Let's begin with a helical minibinder of 91 residues, set against a STAS/SEC14 domain-containing protein from Pseudoalteromonas.

Here is the target: MAIEHGTFTLKLLPNNIVLADAKGPWNIEAVEHYHHDIAEIVASFNGAPWRHIAILRSETLFMPDVVARLEQHFLWRKKHNVLSDTTILSNSFSENISKQQIHRMFEKFDMPHFFANDLDAALKQINELNAL

And here is our starting design: DDDDDDSEESRRRKRMAYWVLIKAAFFILYSGEITDLDDLFDYFVDLNEDNNLNLSDDEIERVVDFAYDMYQKGEYGGSYELAEKFIDSMM

The two are predicted to dock like this:
């Protein structure tokens, strides 16, 4: 049995914004745990739309098996009414290539995705999106 | 005795550098953007410099060869353990 690698926390912000703060590296067990926890929060929205912000720290590149599991989770997000995903790379050891990997994952599923430099910028982006 | 913290920190940083390069190699190979070994090597020489990973050209070549071999064999699943064994062999 593989031990969970990496850490994360989830926080519900106003207006159905789910904030993840996660420090890599992560294995499949960590993604499974994250999926179960965020699914409980999203269930509380009773099908209402929501948005996700993820702060990813440290070792932010995903192994191929983790990518495959995250892609299954992305399909779940689409089916559960996510409106947008925003990624904040903070103190990442591989920022440029992590941006490429993450962008490709969201592009593959035609999911609205943005990068932001920090939480304040991410929230400003979301406010602008809500005004459209 | 583990009284040489600088040596242990240096080893941890080097292990992290190998992990970054291996994961990047898998990402690029899986995406299909670069599949020629010489082009992949050149890309990772740039990546090593851009991220201050401090690996030698020989070390980069070995990582690229390892990742390419795993890619060709389709051994993505469970690759953490194989990569860890490879990194141990480089240390």
């Amino acid at each position: 049995m593989a031990i969970e690698h990496g850490t994360f926390t989830l926080k519900l912000l106003p207006n159905n914004i789910v904030l993840a703060d996660a420090k890599g590296p992560w294995n499949i067990e960590a993604v499974e745990h994250y999926h179960h926890d965020i699914a409980e929060i999203v269930a509380s929205f009773n099908g209402a739309p929501w948005r996700h912000i993820a702060i990813l720290r440290s070792e932010t590149l995903f192994m191929p098996d983790v990518v495959a599991r995250l892609e299954q989770h992305f399909l779940w997000r689409k089916k559960h009414n996510v409106l947008s995903d925003t990624t904040i790379l903070s103190n990442s050891f591989s920022e440029n290539i992590s941006k490429q990997q993450i962008h490709r994952m969201f592009e593959k599923f035609d999911m609205p995705h943005f990068f932001a430099n920090d939480l304040d910028a991410a929230l400003k982006q979301i406010n602008e999106l809500n005004a459209l | 005795d583990d009284d040489d913290d600088d040596s242990e920190e240096s080893r941890r940083r080097k292990r992290m550098a190998y992990w970054v390069l291996i994961k990047a190699a898998f990402f690029i190979l899986y995406s299909g953007e670069i599949t020629d070994l010489d082009d992949l090597f050149d890309y990772f020489v740039d990546l090593n410099e851009d991220n201050n990973l401090n690996l030698s050209d020989d070390e980069i070549e070995r990582v690229v060869d390892f990742a390419y071999d795993m890619y060709q064999k389709g051994e993505y699943g469970g690759s953490y353990e194989l990569a860890e064994k490879f990194i141990d062999s480089m240390m």

Every structure and binding outcome you will hear about was computed, and none was measured.

The binder's first helix lay across the target. Its Met16 rested against the target's Glu59 and Phe93, while its Lys23 formed a salt bridge with Glu59 and leaned on Leu61 and Met63. The binder's Phe26 met Met63 and Pro64, and its Phe27 lay along a target helix at Ile97, Gln100, Gln101 and Arg104. Around the edges, the binder's Glu33 paired with Arg104, its Tyr76 touched Pro64, and its Tyr80 reached His5.

Each candidate was made from the best design up to that point, which I'll call the parent sequence.

## Candidate 1: positions 28 and 76

Isoleucine 28 to alanine, with tyrosine 76 to glutamate: the predicted call was worse. The binder's Ile28 had touched the target's Ile97, and its Tyr76 had covered Pro64. The candidate could not be placed reliably on the target. Both mutations removed nonpolar surface, a plausible cost that we cannot divide between them.

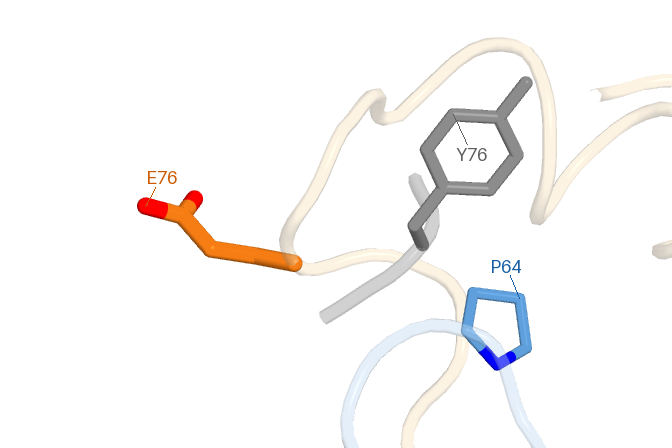
Tyrosine 76 to glutamate beside the target's Pro64, with the old side chain in gray, the new one in orange and target residues in blue. Each close-up shows one of several predicted models, with close polar atoms joined by dashes; a bond that most other predictions lack is treated as absent in the text.

## Candidate 2: positions 20 and 23

Bearing valine 20 to isoleucine and lysine 23 to glutamate, the binder was predicted to bind far less strongly. Its Val20 had only grazed the target's Leu61, Phe93 and Ser94, while its Lys23 had paired with Glu59. No dependable pose emerged. Glutamate may have been repelled by Glu59, though the larger isoleucine could also have contributed.

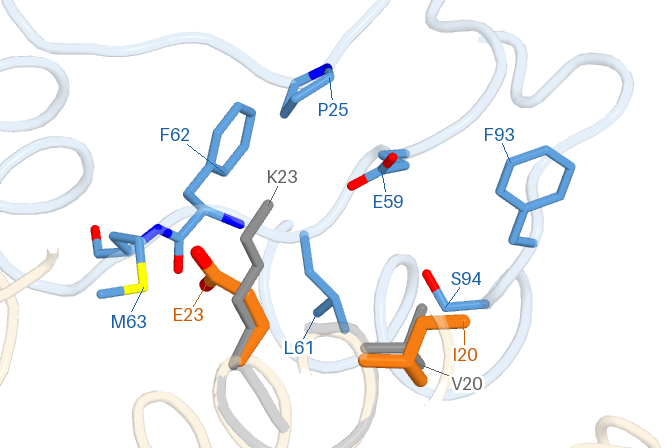
Lysine 23 to glutamate and valine 20 to isoleucine, laid onto the earlier pose near the target's Glu59, Leu61, Met63 and Phe93.

## Candidate 3: position 27

Changing phenylalanine 27 to tyrosine left a weaker predicted binder. The original ring had lain against the target's Ile97, Gln100, Gln101 and Arg104. Tyrosine adds only a hydroxyl, which perhaps fitted poorly there, but the candidate's placement was too uncertain to tell.

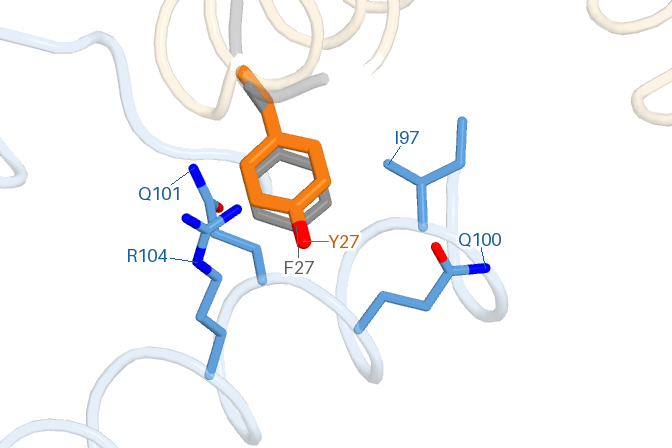
Phenylalanine 27 to tyrosine, with the target's Ile97, Gln100, Gln101 and Arg104.

## Candidate 4: position 19

With tryptophan 19 to tyrosine, binding was expected to decrease relative to the parent sequence. The tryptophan had just brushed the target's Glu59 and Met63, and the candidate had no trustworthy pose. Such light contacts do not explain the drop.

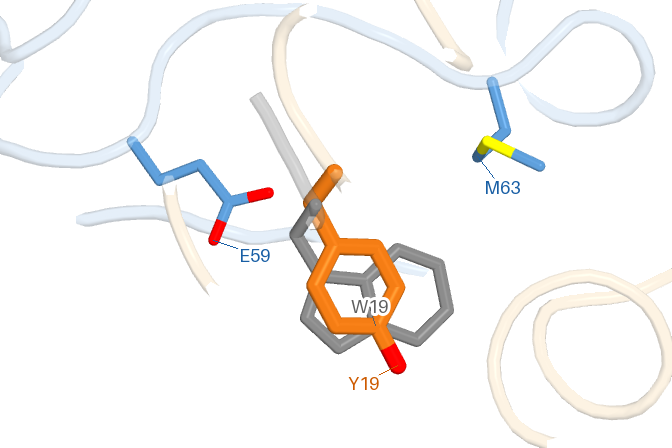
Tryptophan 19 to tyrosine near the target's Glu59 and Met63.

## Candidate 5: position 23

For lysine 23 to alanine, the predicted call was far better. Alanine gave up the salt bridge to the target's Glu59 but still touched Leu61 and Met63. Elsewhere, the binder's Trp19 gained contact with Pro25, its Ile22 reached Met63, and its Gly78 backbone hydrogen-bonded to Asp65, while its Ile28 left Ile97.

My inference is that a small side chain let the helix settle against this nonpolar patch, which was worth more than the charge pair. This became the parent sequence.

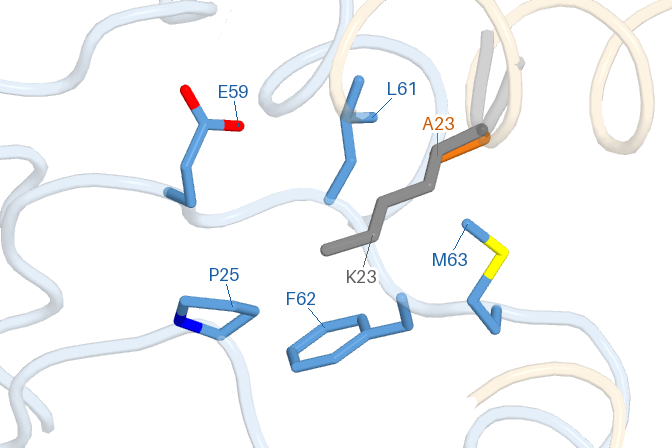
Lysine 23 to alanine, with the target's Glu59, Leu61, Phe62 and Met63.

## Candidate 6: position 31

Carrying serine 31 to glycine, the binder had essentially unchanged predicted strength. Either residue only skimmed the target's Arg104, suggesting that this side chain mattered little. The binder's Gly78 lost its bond to Asp65, and its Glu81 lost Ala2 and Asn27, at no evident cost. The parent sequence stayed.

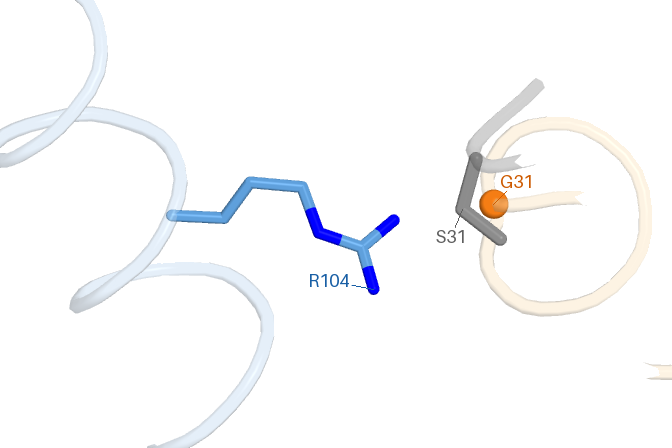
Serine 31 to glycine beside the target's Arg104.

## Candidate 7: positions 16 and 23

Swapping methionine 16 to leucine and alanine 23 to valine gave a much weaker predicted binder. Leucine kept the contacts with the target's Glu59 and Phe93, and valine added Phe62 to Leu61 and Met63. However, the binder's Glu33 lost its salt bridge to Arg104, its Tyr76 left Pro64, and its Gly78 bonded differently to Asp65. Branched valine may have nudged the helix out of place, although leucine's part was not separated.

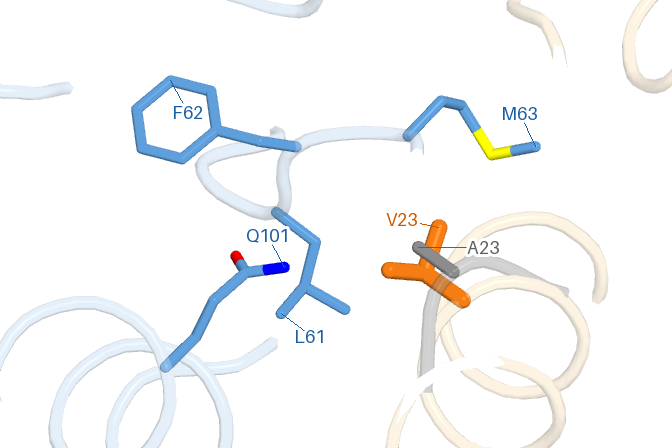
Alanine 23 to valine among the target's Leu61, Phe62, Met63 and Gln101.

## Candidate 8: positions 16 and 80

With methionine 16 to histidine and tyrosine 80 to lysine, binding was expected to fall sharply. Histidine kept methionine's neighbors and added a hydrogen bond to the target's Glu59. But the binder's Tyr80 had by now spread across His5, Pro25, Trp26 and Asn27, with its backbone bonded to Asp65, and lysine retained only Asn27. The binder's Ala23, Tyr76 and Gly78 also lost contacts. Losing the broad ring seems the likelier cause.

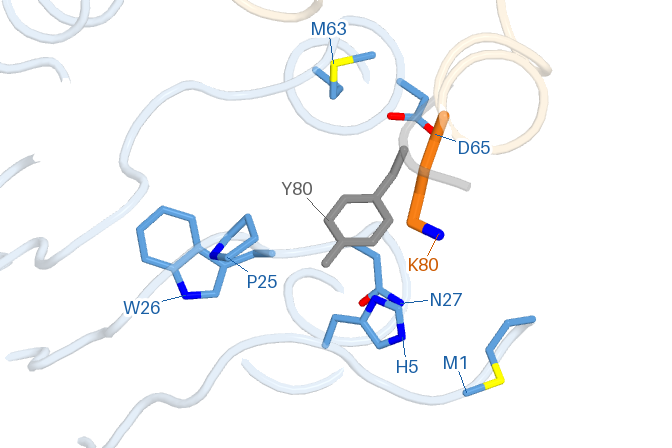
Tyrosine 80 to lysine, with the target's His5, Pro25, Trp26, Asn27 and Asp65.

## Candidate 9: positions 80 and 81

Tyrosine 80 to valine, with glutamate 81 to methionine: the predicted call was worse. Valine touched the target's Asn27, Met63 and Asp65 and kept the backbone bond, but no longer reached His5, Pro25 or Trp26. The binder's Glu81 had touched Ala2 and hydrogen-bonded to Asn27, whereas methionine made no lasting contact. Removing a negative charge near the target's Glu29 and Asp65 apparently did not compensate, nor did a new bond from the binder's Glu84 to His5.

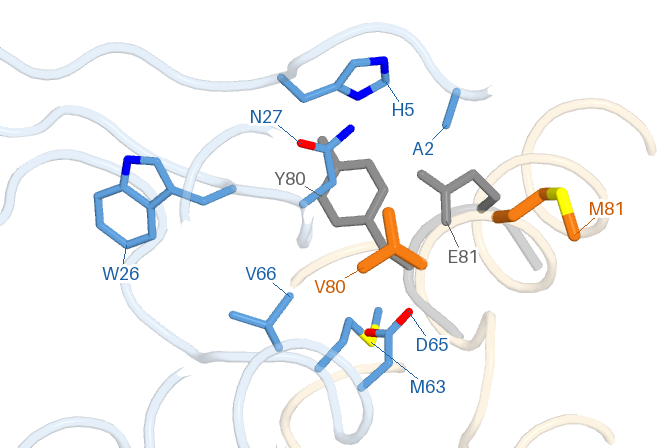
Tyrosine 80 to valine and glutamate 81 to methionine, near the target's Ala2, His5, Trp26, Asn27 and Asp65.

## Candidate 10: positions 23 and 24

Bearing alanine 23 to methionine and alanine 24 to glutamine, the binder was predicted to bind far more weakly. Its Ala23 had faced the target's Leu61 and Met63, and its Ala24 had faced Ile97. No convincing pose was found, perhaps because one or both longer side chains lacked room.

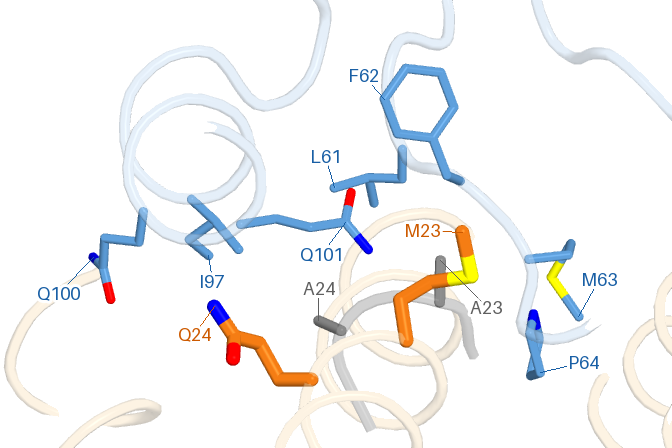
Alanine 23 to methionine and alanine 24 to glutamine, with the target's Leu61, Met63 and Ile97.

## Candidate 11: position 84

Changing glutamate 84 to aspartate left an about equally good predicted binder. Glutamate had scarcely reached the target's His5, and the shorter aspartate held no steady contact, so there was probably little to lose. The binder's Ser79 also slipped off Pro64. We kept the parent sequence.

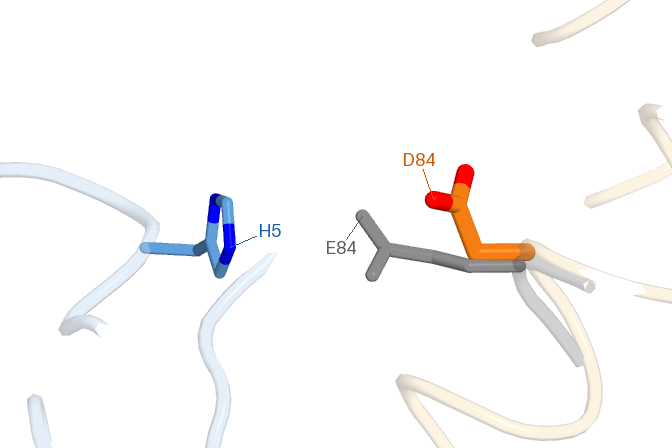
Glutamate 84 to aspartate near the target's His5.

## Candidate 12: positions 27 and 79

With phenylalanine 27 to glutamine and serine 79 to phenylalanine, binding was expected to stay roughly level. Glutamine hydrogen-bonded to the target's Gln101 but gave up Gln100 and Arg104. The binder's Ser79 had touched Pro64 and bonded to Asp65 through side chain and backbone. Phenylalanine kept only the backbone bond, while lying against Met63, Pro64 and Asp65. The binder's Tyr76 and Ala83 lost contacts too. Gains and losses may have cancelled, and neither mutation was carried forward.

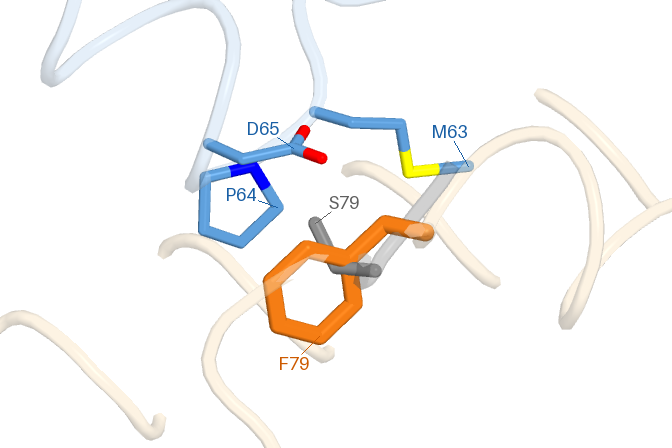
Serine 79 to phenylalanine, with the target's Met63, Pro64 and Asp65.

## Candidate 13: positions 16 and 79

For methionine 16 to arginine, with serine 79 to threonine, the predicted call was better. Arginine still lay against the target's Glu59 and Phe93, and now formed a salt bridge with Glu59. Threonine preserved serine's contact with Pro64 and its hydrogen bonds to Asp65.

The new charge pair is the visible explanation, but threonine's extra methyl group may also have helped. Both mutations entered the parent sequence.

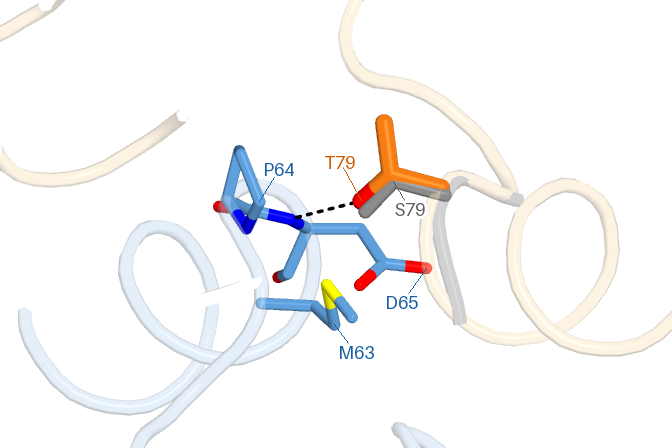
Serine 79 to threonine beside the target's Met63, Pro64 and Asp65.

## Candidate 14: positions 19 and 83

Carrying tryptophan 19 to tyrosine and alanine 83 to serine, the binder was predicted to bind more strongly. Tyrosine kept tryptophan's contacts with the target's Pro25, Glu59 and Met63 and added a hydrogen bond to the backbone of Leu61. Serine, like alanine, touched Met63.

You'll remember that this tyrosine, alone, lowered predicted binding in candidate 4. Perhaps the intervening mutations put its hydroxyl within reach of the backbone, or perhaps serine supplied the gain. Both were carried into the parent sequence.

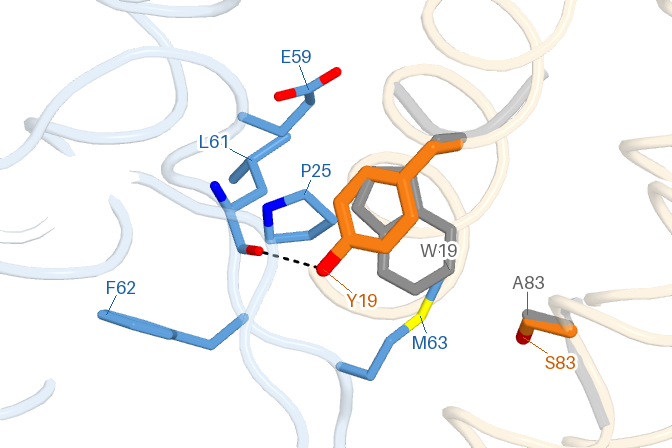
Tryptophan 19 to tyrosine and alanine 83 to serine, with the target's Pro25, Glu59, Leu61 and Met63.

## Candidate 15: position 49

Swapping glutamate 49 to lysine left predicted binding about where it was. Neither residue, on the binder's second helix, made sustained contact with the target, which probably explains why reversing the charge mattered so little. The parent sequence stood.

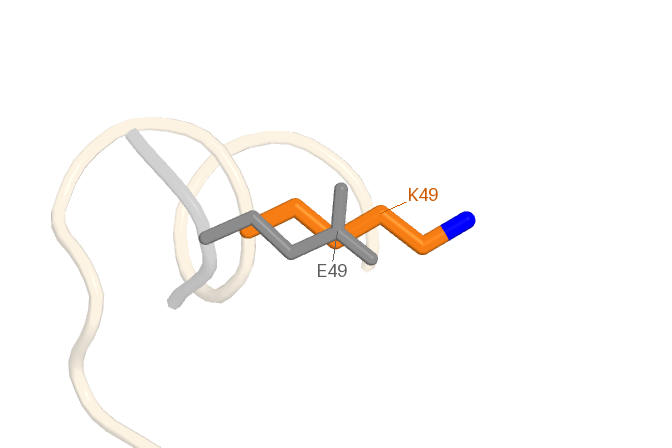
Glutamate 49 to lysine, with no target residue close enough to be drawn.

## Candidate 16: positions 19 and 27

With tyrosine 19 to phenylalanine and phenylalanine 27 to tyrosine, binding was expected to decrease. The binder's Phe19 still touched the target's Pro25 and Met63, but lost Glu59 and the bond to Leu61. Its Tyr27 kept the old ring's contacts and gained a hydrogen bond to Arg104. The missing hydroxyl at 19 may have mattered, but Tyr27 had also been unfavorable alone, so either could be responsible.

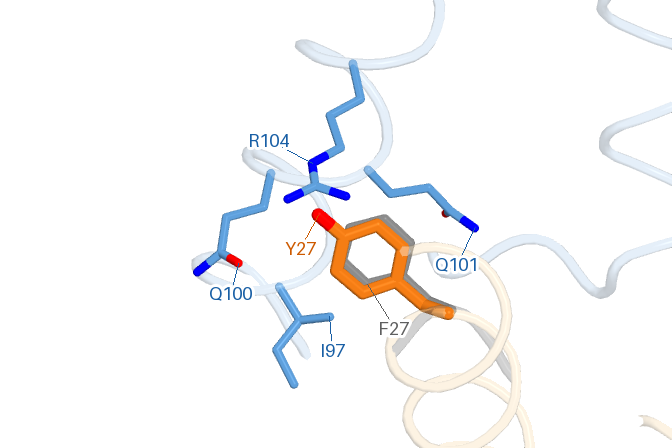
Phenylalanine 27 to tyrosine against the target's Ile97, Gln100, Gln101 and Arg104.

## What the target wants

Our best design was candidate 14, with a confidently modelled interface and far better predicted binding than the start. It carried Arg16, Tyr19, Ala23, Thr79 and Ser83.

Here is its sequence: DDDDDDSEESRRRKRRAYYVLIAAAFFILYSGEITDLDDLFDYFVDLNEDNNLNLSDDEIERVVDFAYDMYQKGEYGGTYELSEKFIDSMM

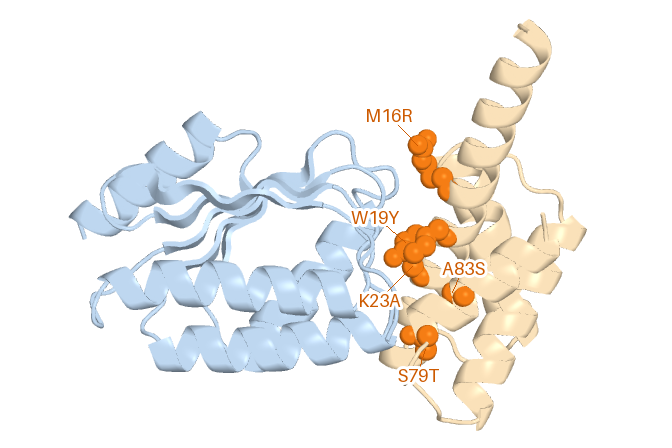
The whole final complex, with the target in pale blue, the binder in pale orange and side chains that differ from the start as orange spheres.

The predictions favored a first helix fitting closely against the target's Leu61, Met63 and Pro64. The clearest evidence was for alanine at binder position 23, with nonpolar Ile22 and Phe26 nearby on Met63 and a small Ala24 facing Ile97. In that setting, and alongside their partner mutations, they favored arginine at 16 to pair with Glu59 and tyrosine at 19 to reach the Leu61 backbone. At 27 they preferred phenylalanine to tyrosine, with the binder's Glu33 pairing with Arg104 nearby.

At the start of the fourth helix, the favored design held the target's Asp65 through the backbone of binder residues 78 to 80 and a small hydroxyl-bearing side chain at 79. A broad aromatic ring at 80 covered the target's His5, Pro25 and Trp26.

The predictions argued against anything larger than alanine at 23 and against giving up the ring at 80, though most of that evidence came from paired mutations. The changes tried at binder positions 31, 49 and 84 offered little either way.